Researcher: The target is dCTP deaminase from Candidatus Bipolaricaulota, possibly a single domain of it: MELCQGERPMISPFVPRQEGKPSYGLSSFGYDIRLGKRFLVPLGGVNAILDPVNFPREHFREIEADTVFELAPHSQVLAESVEVFHMPDDVLGVCWGKSSYARCGLLVNVTPLEPRWRGRLTLELANLSPLPIRLHVGMGIAQVVFFRGRRPLRGYDEKEAGGLYQDQPGVTFPR

The starting minibinder is: QEIFFVDLDDPEEQRKFMEAMQMMQNGASPEDVLEFLERQGMEEVLEIFEKLFEDNPEFIRFLARN

Here is the predicted structure of the unmutated complex.
């Protein structure tokens, strides 16, 4: 008996391939993740500065969208996956954009899913087009390809301070 | 059905893959990453990255300008 893919499945929820606009779920190359409802939109303002060392959450507005979010031309938004990840200690994931959105001019920043990391994947979405892009909430937004060692990825773990102590709050993107 | 994995069982392959990922995180162009993977003989990884870059042509065009 399979214990629901173990106590902490790597991807939750996990669904077989769903043909949709855009598609999501299990694919022949990995897994197509879905766009969540929550968005962080940067606010315009005089003297507003985005500083990665002191990330200014006060310069973002949280927006919840149930079905669609229209991303303005030449603009950026932070979003998150529907899926929650629990990465094993021997698996690395790499998140890439889907071709259907890429053809619209949507850039999905390439993001590693590190071994032993958990959480929803933060999606960094940029509209490179002079036209707005309609993002479909709850549908496919990006693809993840997985790489596995038969034992913990030793090169990363052998970097004493950086590898063994994956302290997500201090060295990863804010969520 | 099961998730597809690219297997990196050899510690040397793991090091080469992690170097490629570090190159990307440091802003290396897709061309440089693919060339590195080709030189290292990482054929399966190379094929996957080629497909992913093909799926994102705007990403390739953007980085190639740098």
């Amino acid at each position: 008996m399979e214990l629901c893919q173990g106590e902490r499945p790597m991807i939750s929820p996990f669904v077989p391939r769903q043909e949709g606009k855009p598609s999501y779920g299990l694919s022949s190359f990995g897994y197509d993740i879905r766009l969540g409802k929550r968005f962080l939109v940067p606010l315009g303002g005089v003297n507003a500065i985005l500083d990665p060392v002191n990330f200014p959450r006060e310069h973002f507005r949280e927006i919840e969208a149930d079905t669609v979010f229209e991303l303005a031309p030449h603009s950026q938004v932070l979003a998150e996956s529907v899926e929650v990840f629990h990465m094993p200690d021997d698996v690395l994931g790499v998140c890439w954009g889907k071709s259907s959105y890429a053809r619209c001019g949507l850039l999905v920043n390439v993001t590693p899913l590190e071994p032993r990391w958990r959480g929803r994947l933060t999606l960094e979405l940029a509209n490179l087009s002079p036209l707005p892009i309609r993002l479909h909430v709850g549908m496919g937004i990006a693809q993840v390809v997985f790489f596995r060692g038969r034992r913990p990825l030793r090169g990363y773990d052998e970097k004493e301070a950086g590898g063994l102590y994956q302290d997500q709050p201090g060295v990863t993107f804010p969520r | 059905q099961e998730i597809f994995f690219v297997d990196l069982d050899d510690p040397e392959e793991q090091r080469k893959f992690m170097e490629a990922m570090q190159m990307m995180q440091n802003g290396a162009s897709p061309e440089d990453v693919l060339e590195f993977l080709e030189r290292q003989g990482m054929e399966e990884v190379l094929e996957i990255f080629e497909k992913l870059f093909e799926d994102n042509p705007e990403f390739i065009r953007f980085l190639a300008r740098n």

Modeller: All the structures and binding changes here are a computational model's predictions, not experimental observations.

Researcher: The first step makes Q1A and F49M in the binder. Its loop residue Q1 touches target L26, and F49, in helix 3, rests on target F147. What happens?

Modeller: The variant is a poorer predicted binder, so the starting design remains the template. With no reliable placement on the target, new contacts are unknown. Losing the aromatic ring beside F147 may matter, but Q1A could contribute.

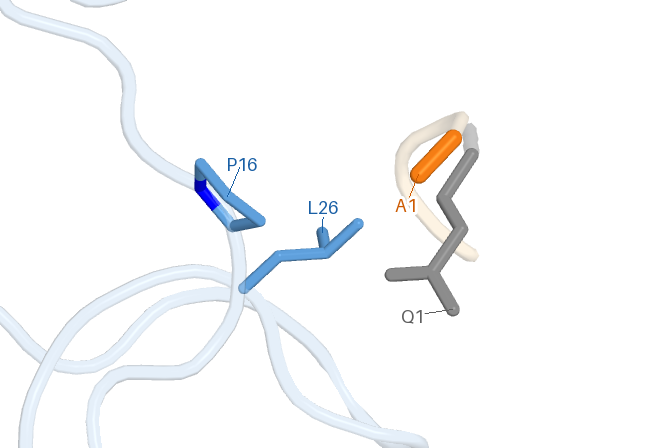
Q1A near target P16 and L26, with the old side chain gray, the new one orange and target residues blue. The close-ups each come from a single predicted structure, whose polar contacts are dashed; a bond that most other predictions lack is treated as absent in the text.

Researcher: What about E2V, F17P and F49R? Binder E2 grazes target L26, F17 in helix 1 meets target L92 and F147, and F49 also meets F147.

Modeller: Predicted affinity is far lower, and the pose is again uncertain. Proline may disrupt helix 1, while arginine brings charge to a hydrophobic patch. We keep none of them.

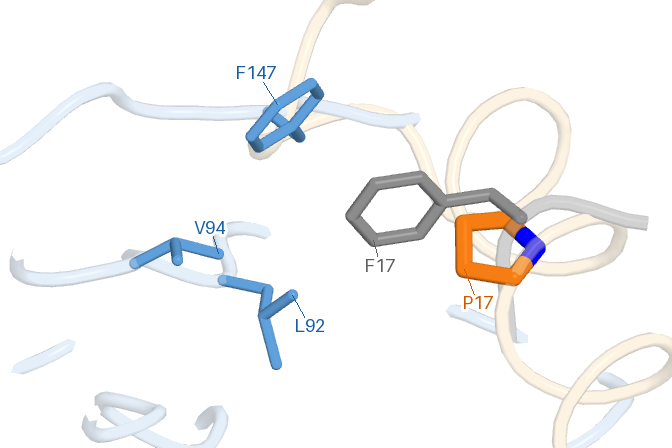
F17P, overlaid on the earlier design's pose, with target L92, V94 and F147.

Researcher: And M18R? That methionine in the binder's helix 1 has no lasting contact with the target.

Modeller: It is predicted to bind more tightly and becomes the template. R18 forms a salt bridge with target E114, so the gain probably comes from an idle position now reaching a complementary charge.

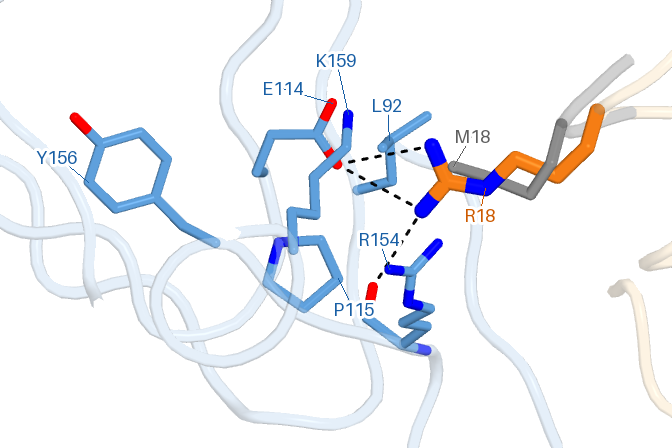
M18R with target residues including L92, E114 and P115.

Researcher: Next come Q14E and L52M. Binder Q14, in helix 1, touches target L153; L52, in helix 3, lies against target W96, Q143 and V145.

Modeller: The pair comes out ahead in the prediction and joins the template. E14 keeps L153, adding a salt bridge to target R151 and a hydrogen bond to the backbone of R154. M52 keeps leucine's partners and reaches target F29. Binder M24 and F49 also pick up target V110 and W96, respectively. Charge pairing and methionine's flexible reach could each help, but their shares can't be separated.

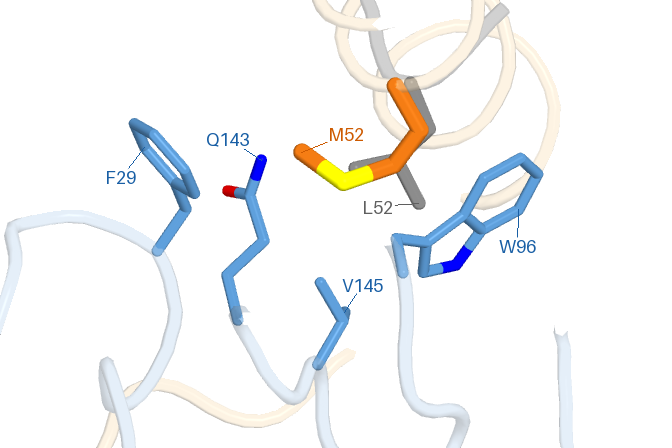
L52M among target F29, W96, Q143 and V145.

Researcher: How does D7E fare? In this template, D7 on the binder's strand only brushes target R148.

Modeller: It is less likely to bind, by the model, and is set aside. E7 makes a salt bridge with R148, but binder M24 loses target V110. The contacts don't settle why, though an added salt bridge evidently guarantees nothing.

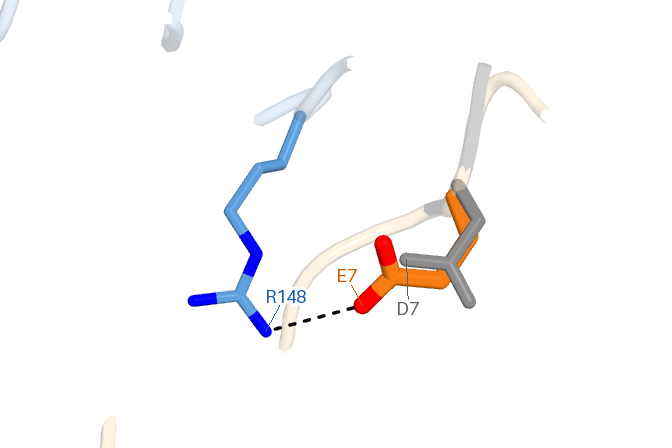
D7E beside target R148.

Researcher: Suppose we make L8I and M21F. Binder L8, on the strand, touches target F147 and shares a backbone hydrogen bond with R148. M21, in helix 1, touches target V94.

Modeller: Predicted affinity is lower, so the template stands. I8 retains leucine's contacts, and F21 extends from V94 to target V110 and P112. Nothing there explains the drop; the branched isoleucine or bulky ring may fit less comfortably.

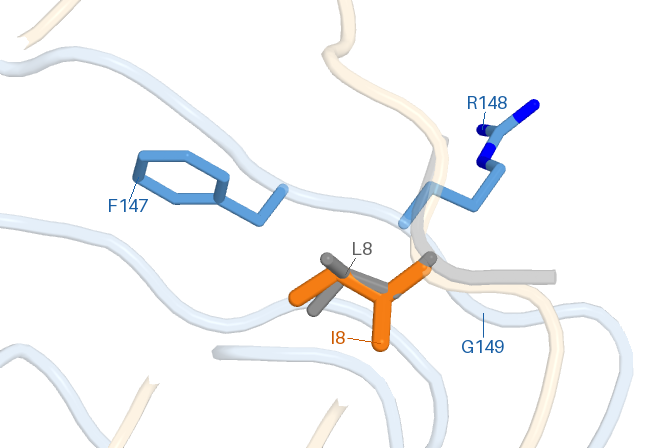
L8I with target F147, R148 and G149.

Researcher: What of F4I with I48W? The binder's loop residue F4 leans on target F29, and I48, in helix 3, on target V145.

Modeller: That design falls far behind in the prediction and is dropped. I4 only skims target S28, F29 and F146, while W48 still meets V145. Binder I3 and M21 gain contacts, but M24 and F49 lose target W96, and M52 loses Q143. Tryptophan may be too large here, shifting the helices, although it isn't tested alone.

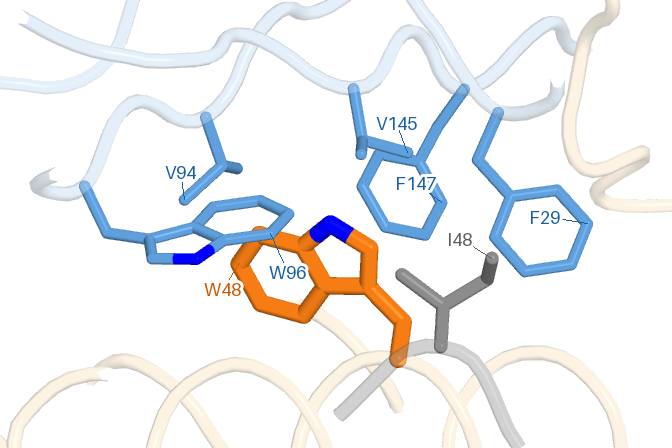
I48W among target F29, V94, W96, V145 and F147.

Researcher: Then F4N and V45H? Binder F4 has that F29 contact, and V45, in helix 3, sits against target F147.

Modeller: They are predicted to bind much more weakly, and neither stays. N4 trades F29 for a hydrogen bond to the backbone of target S28. H45 still touches F147, but despite gains elsewhere, binder M24 and F49 lose target W96, and M24 loses V110. A larger, more polar residue against F147 plausibly unsettles the hydrophobic packing, though N4 may share the blame.

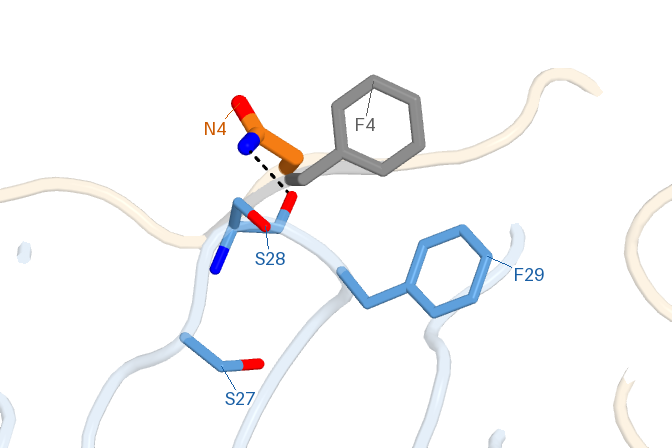
F4N beside target S27, S28 and F29.

Researcher: And E13Q, where the binder's helix 1 makes no consistent target contact?

Modeller: Predicted binding is essentially unchanged, as is the template. Q13 finds no stable partner either, which probably explains why the charge matters little.

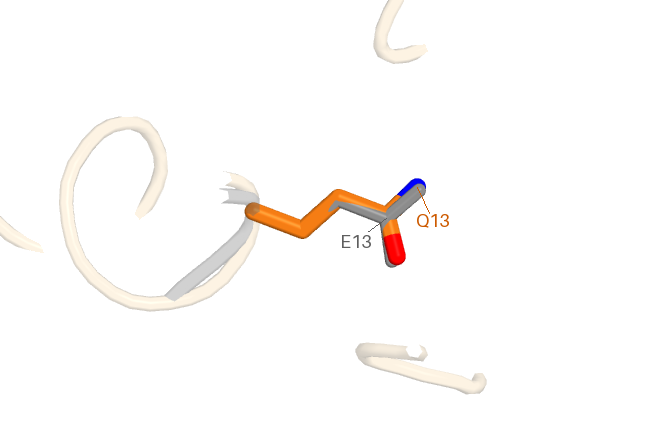
E13Q, with no target residue close enough to draw.

Researcher: Consider D9E and E14P. The binder's loop residue D9 forms a salt bridge with target R150, and E14 engages target R151, L153 and R154.

Modeller: This is a far poorer predicted binder, so both are discarded. E9 still touches R150, with a backbone hydrogen bond replacing the salt bridge. P14 keeps only L153, and binder M24 and F49 lose target W96. Lost charge pairing and a proline distorting helix 1 are both plausible causes.

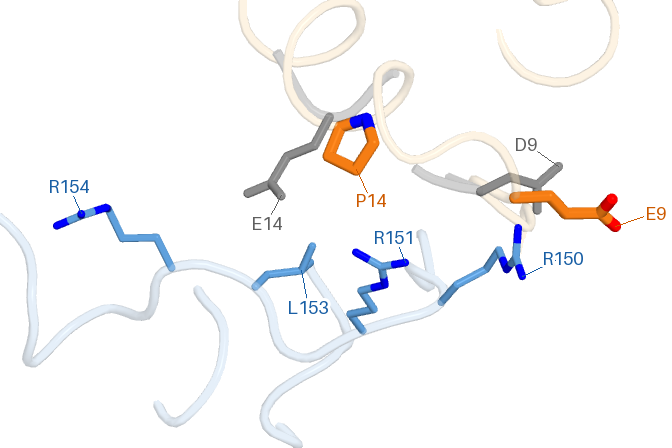
E14P and D9E with target R150, R151, L153 and R154.

Researcher: What about F5Q, K51L and N56S? Binder F5, in a loop, nestles among target L3, M10, V91, F146 and R148. K51, in helix 3, touches target F29, and loop residue N56 hydrogen-bonds to the backbone of target G97.

Modeller: The variant is much less likely to bind, by the model, and has no dependable pose. The template stays. Removing the ring from that largely hydrophobic pocket is my main suspect, but serine may also be too short to reach G97.

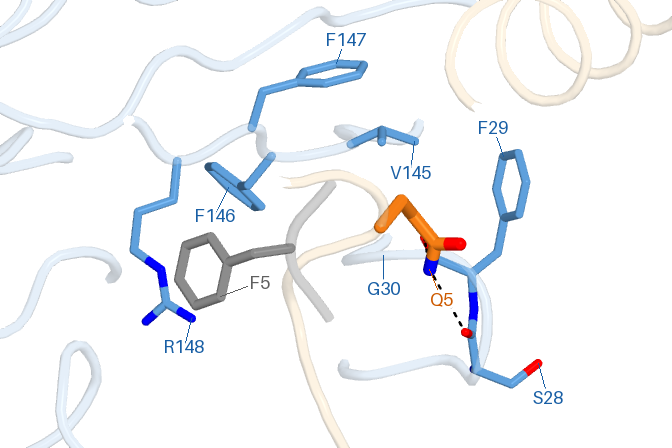
F5Q with target residues including F29, F146, F147 and R148.

Researcher: Next are F17L, I48V and E58Q. Binder F17 touches target L92 and F147, I48 touches V145, and E58, in helix 4, just grazes A102.

Modeller: Predicted affinity is higher, and all three enter the template. L17 and V48 keep the same partners, while Q58 settles against A102. Binder L8 gains contact with target R148, R18 with L92, and M21 with P112. Smaller hydrophobic side chains may let the binder sit closer, and neutral glutamine may suit alanine better, but no substitution is isolated.

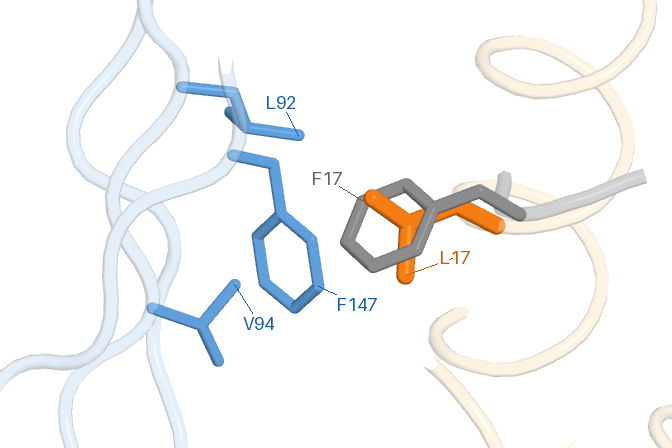
F17L with target L92, V94 and F147.

Researcher: What does F4R do alone, replacing the binder's ring against target F29?

Modeller: It comes out level in the prediction and isn't adopted. R4 still lies against F29, presumably through its long aliphatic stem, so an aromatic ring seems unnecessary here.

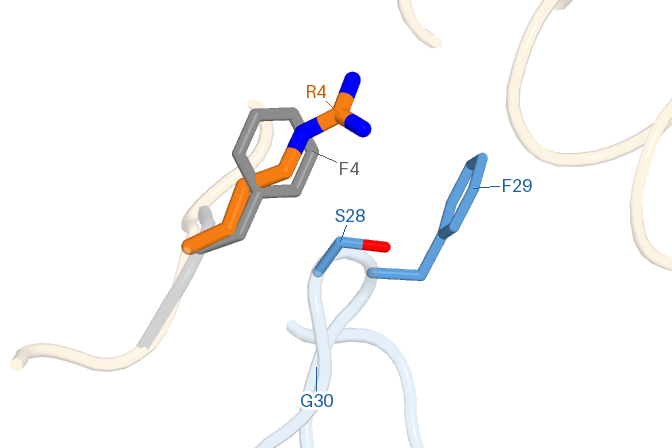
F4R with target S28, F29 and G30.

Researcher: And F4R with D7E and F59Y? Binder F4 touches target F29, D7 now forms a salt bridge with R148, and F59, in helix 4, touches L107 and V110.

Modeller: Predicted affinity is about the same, so we keep the template. R4 only skims target S28, F29 and F146, E7 preserves the salt bridge, and Y59 retains L107 but not V110. The earlier cost of D7E doesn't show, suggesting it depends on context.

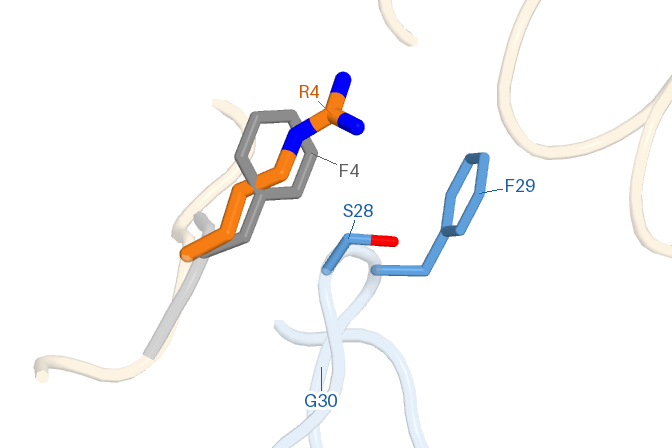
F4R in the triple variant, beside target S28, F29 and G30.

Researcher: What if binder D7 stays, and only F4R and F59Y alter those contacts with target F29, L107 and V110?

Modeller: Again the prediction hardly moves, and the template holds. R4 makes only glancing contact. Y59 touches target W96, L107 and V110 and hydrogen-bonds to the backbone of V108. That bond may merely repay the cost of taking a hydroxyl out of water.

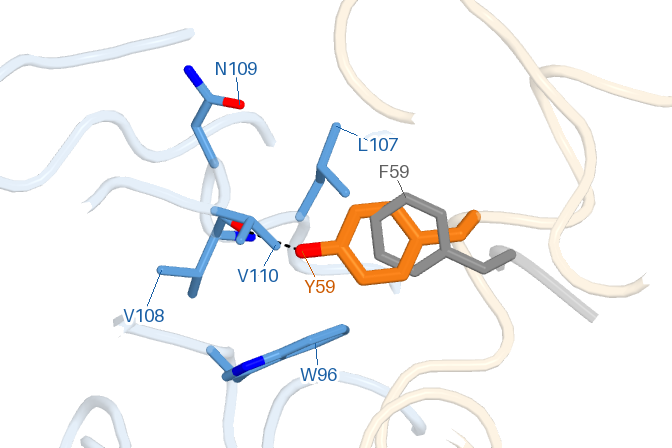
F59Y with target W96, L107, V108, N109 and V110.

Researcher: How about V6Q and M52E? Binder V6, on the strand, touches target F147 and makes backbone hydrogen bonds with F146 and R148. M52 meets target W96, Q143 and V145.

Modeller: They come out far behind in the prediction and are left out. Q6 keeps valine's contacts. E52 still touches W96 and hydrogen-bonds to Q143, but loses V145. Binder F4 loses target F29, D7 its salt bridge, and D55 its hydrogen bond to Q143. Burying polar groups, especially a charge, on this hydrophobic surface is probably costly.

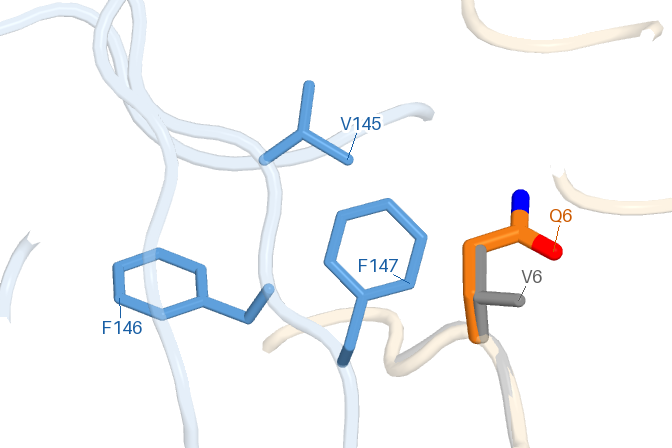
V6Q with target V145, F146 and F147.

Researcher: And E2G, D7E and N56Q? Binder E2 brushes target L26, D7 pairs with R148, and N56 lies against G97, hydrogen-bonding to its backbone.

Modeller: The variant is predicted to bind more weakly and isn't kept. G2 still brushes L26, and E7 keeps the salt bridge. Q56 holds the hydrogen bond but loses the close fit, while binder D55 loses target S99 and Q143. The longer amide may displace its neighbour, though the other substitutions could contribute.

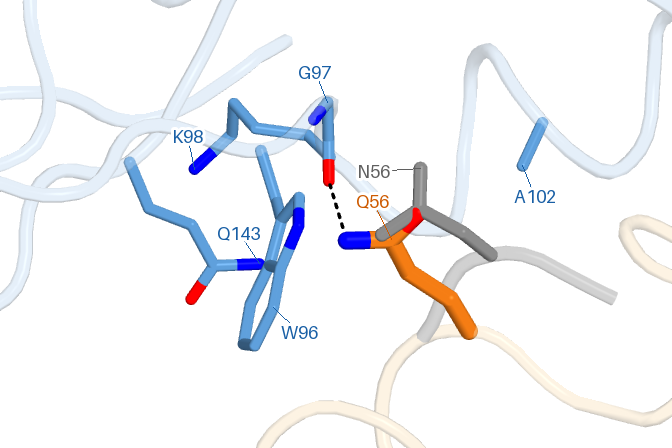
N56Q with target W96, G97, K98, A102 and Q143.

Researcher: Which design is best overall?

Modeller: The template carrying Q14E, F17L, M18R, I48V, L52M and E58Q, a far better predicted binder than the start, with a confidently modelled interface: QEIFFVDLDDPEEERKLREAMQMMQNGASPEDVLEFLERQGMEEVLEVFEKMFEDNPQFIRFLARN

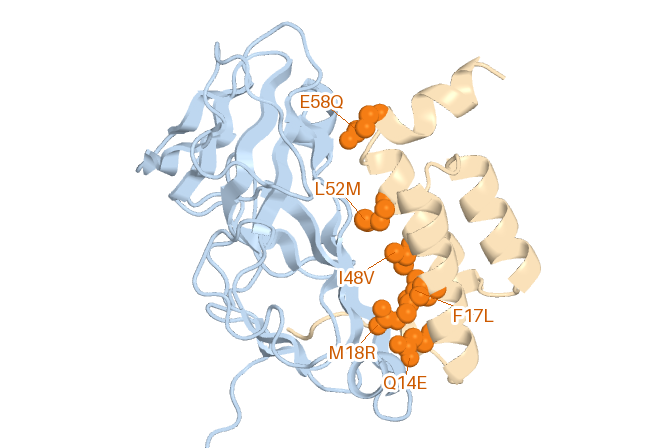
The final complex, with the target pale blue, the binder pale orange and side chains that differ from the start as orange spheres.

Researcher: So what does this target want from a binder?

Modeller: The predictions favor a strand whose V6 and L8 pair with the backbone of target F146 and R148, preceded by hydrophobic I3 and aromatic F5. Binder L17, M21, M24, V45, V48, F49, M52, F53 and F59 cover the hydrophobic surface around target L92, V94, W96, L107, V110, V145 and F147. Moderate size appears to suit positions 17, 21 and 48, and phenylalanine position 49.

Around that core, they favor binder R18 against target E114, the clearest single gain, along with D7 at R148, D55 at Q143 and N56 at G97. E14 and Q58 arrive in favorable combinations, although E14 retains only its L153 contact in the final model. Binder positions 4, 13 and 59 tolerate arginine, glutamine and tyrosine, respectively.

Mostly on the evidence of combined substitutions, the predictions argue against proline in helix 1, extra bulk at 21 or 48, and polar or charged side chains at 5, 6, 45, 49 or 52. Variants that lose contact with target W96 repeatedly fall behind in the model, even when they gain contacts elsewhere.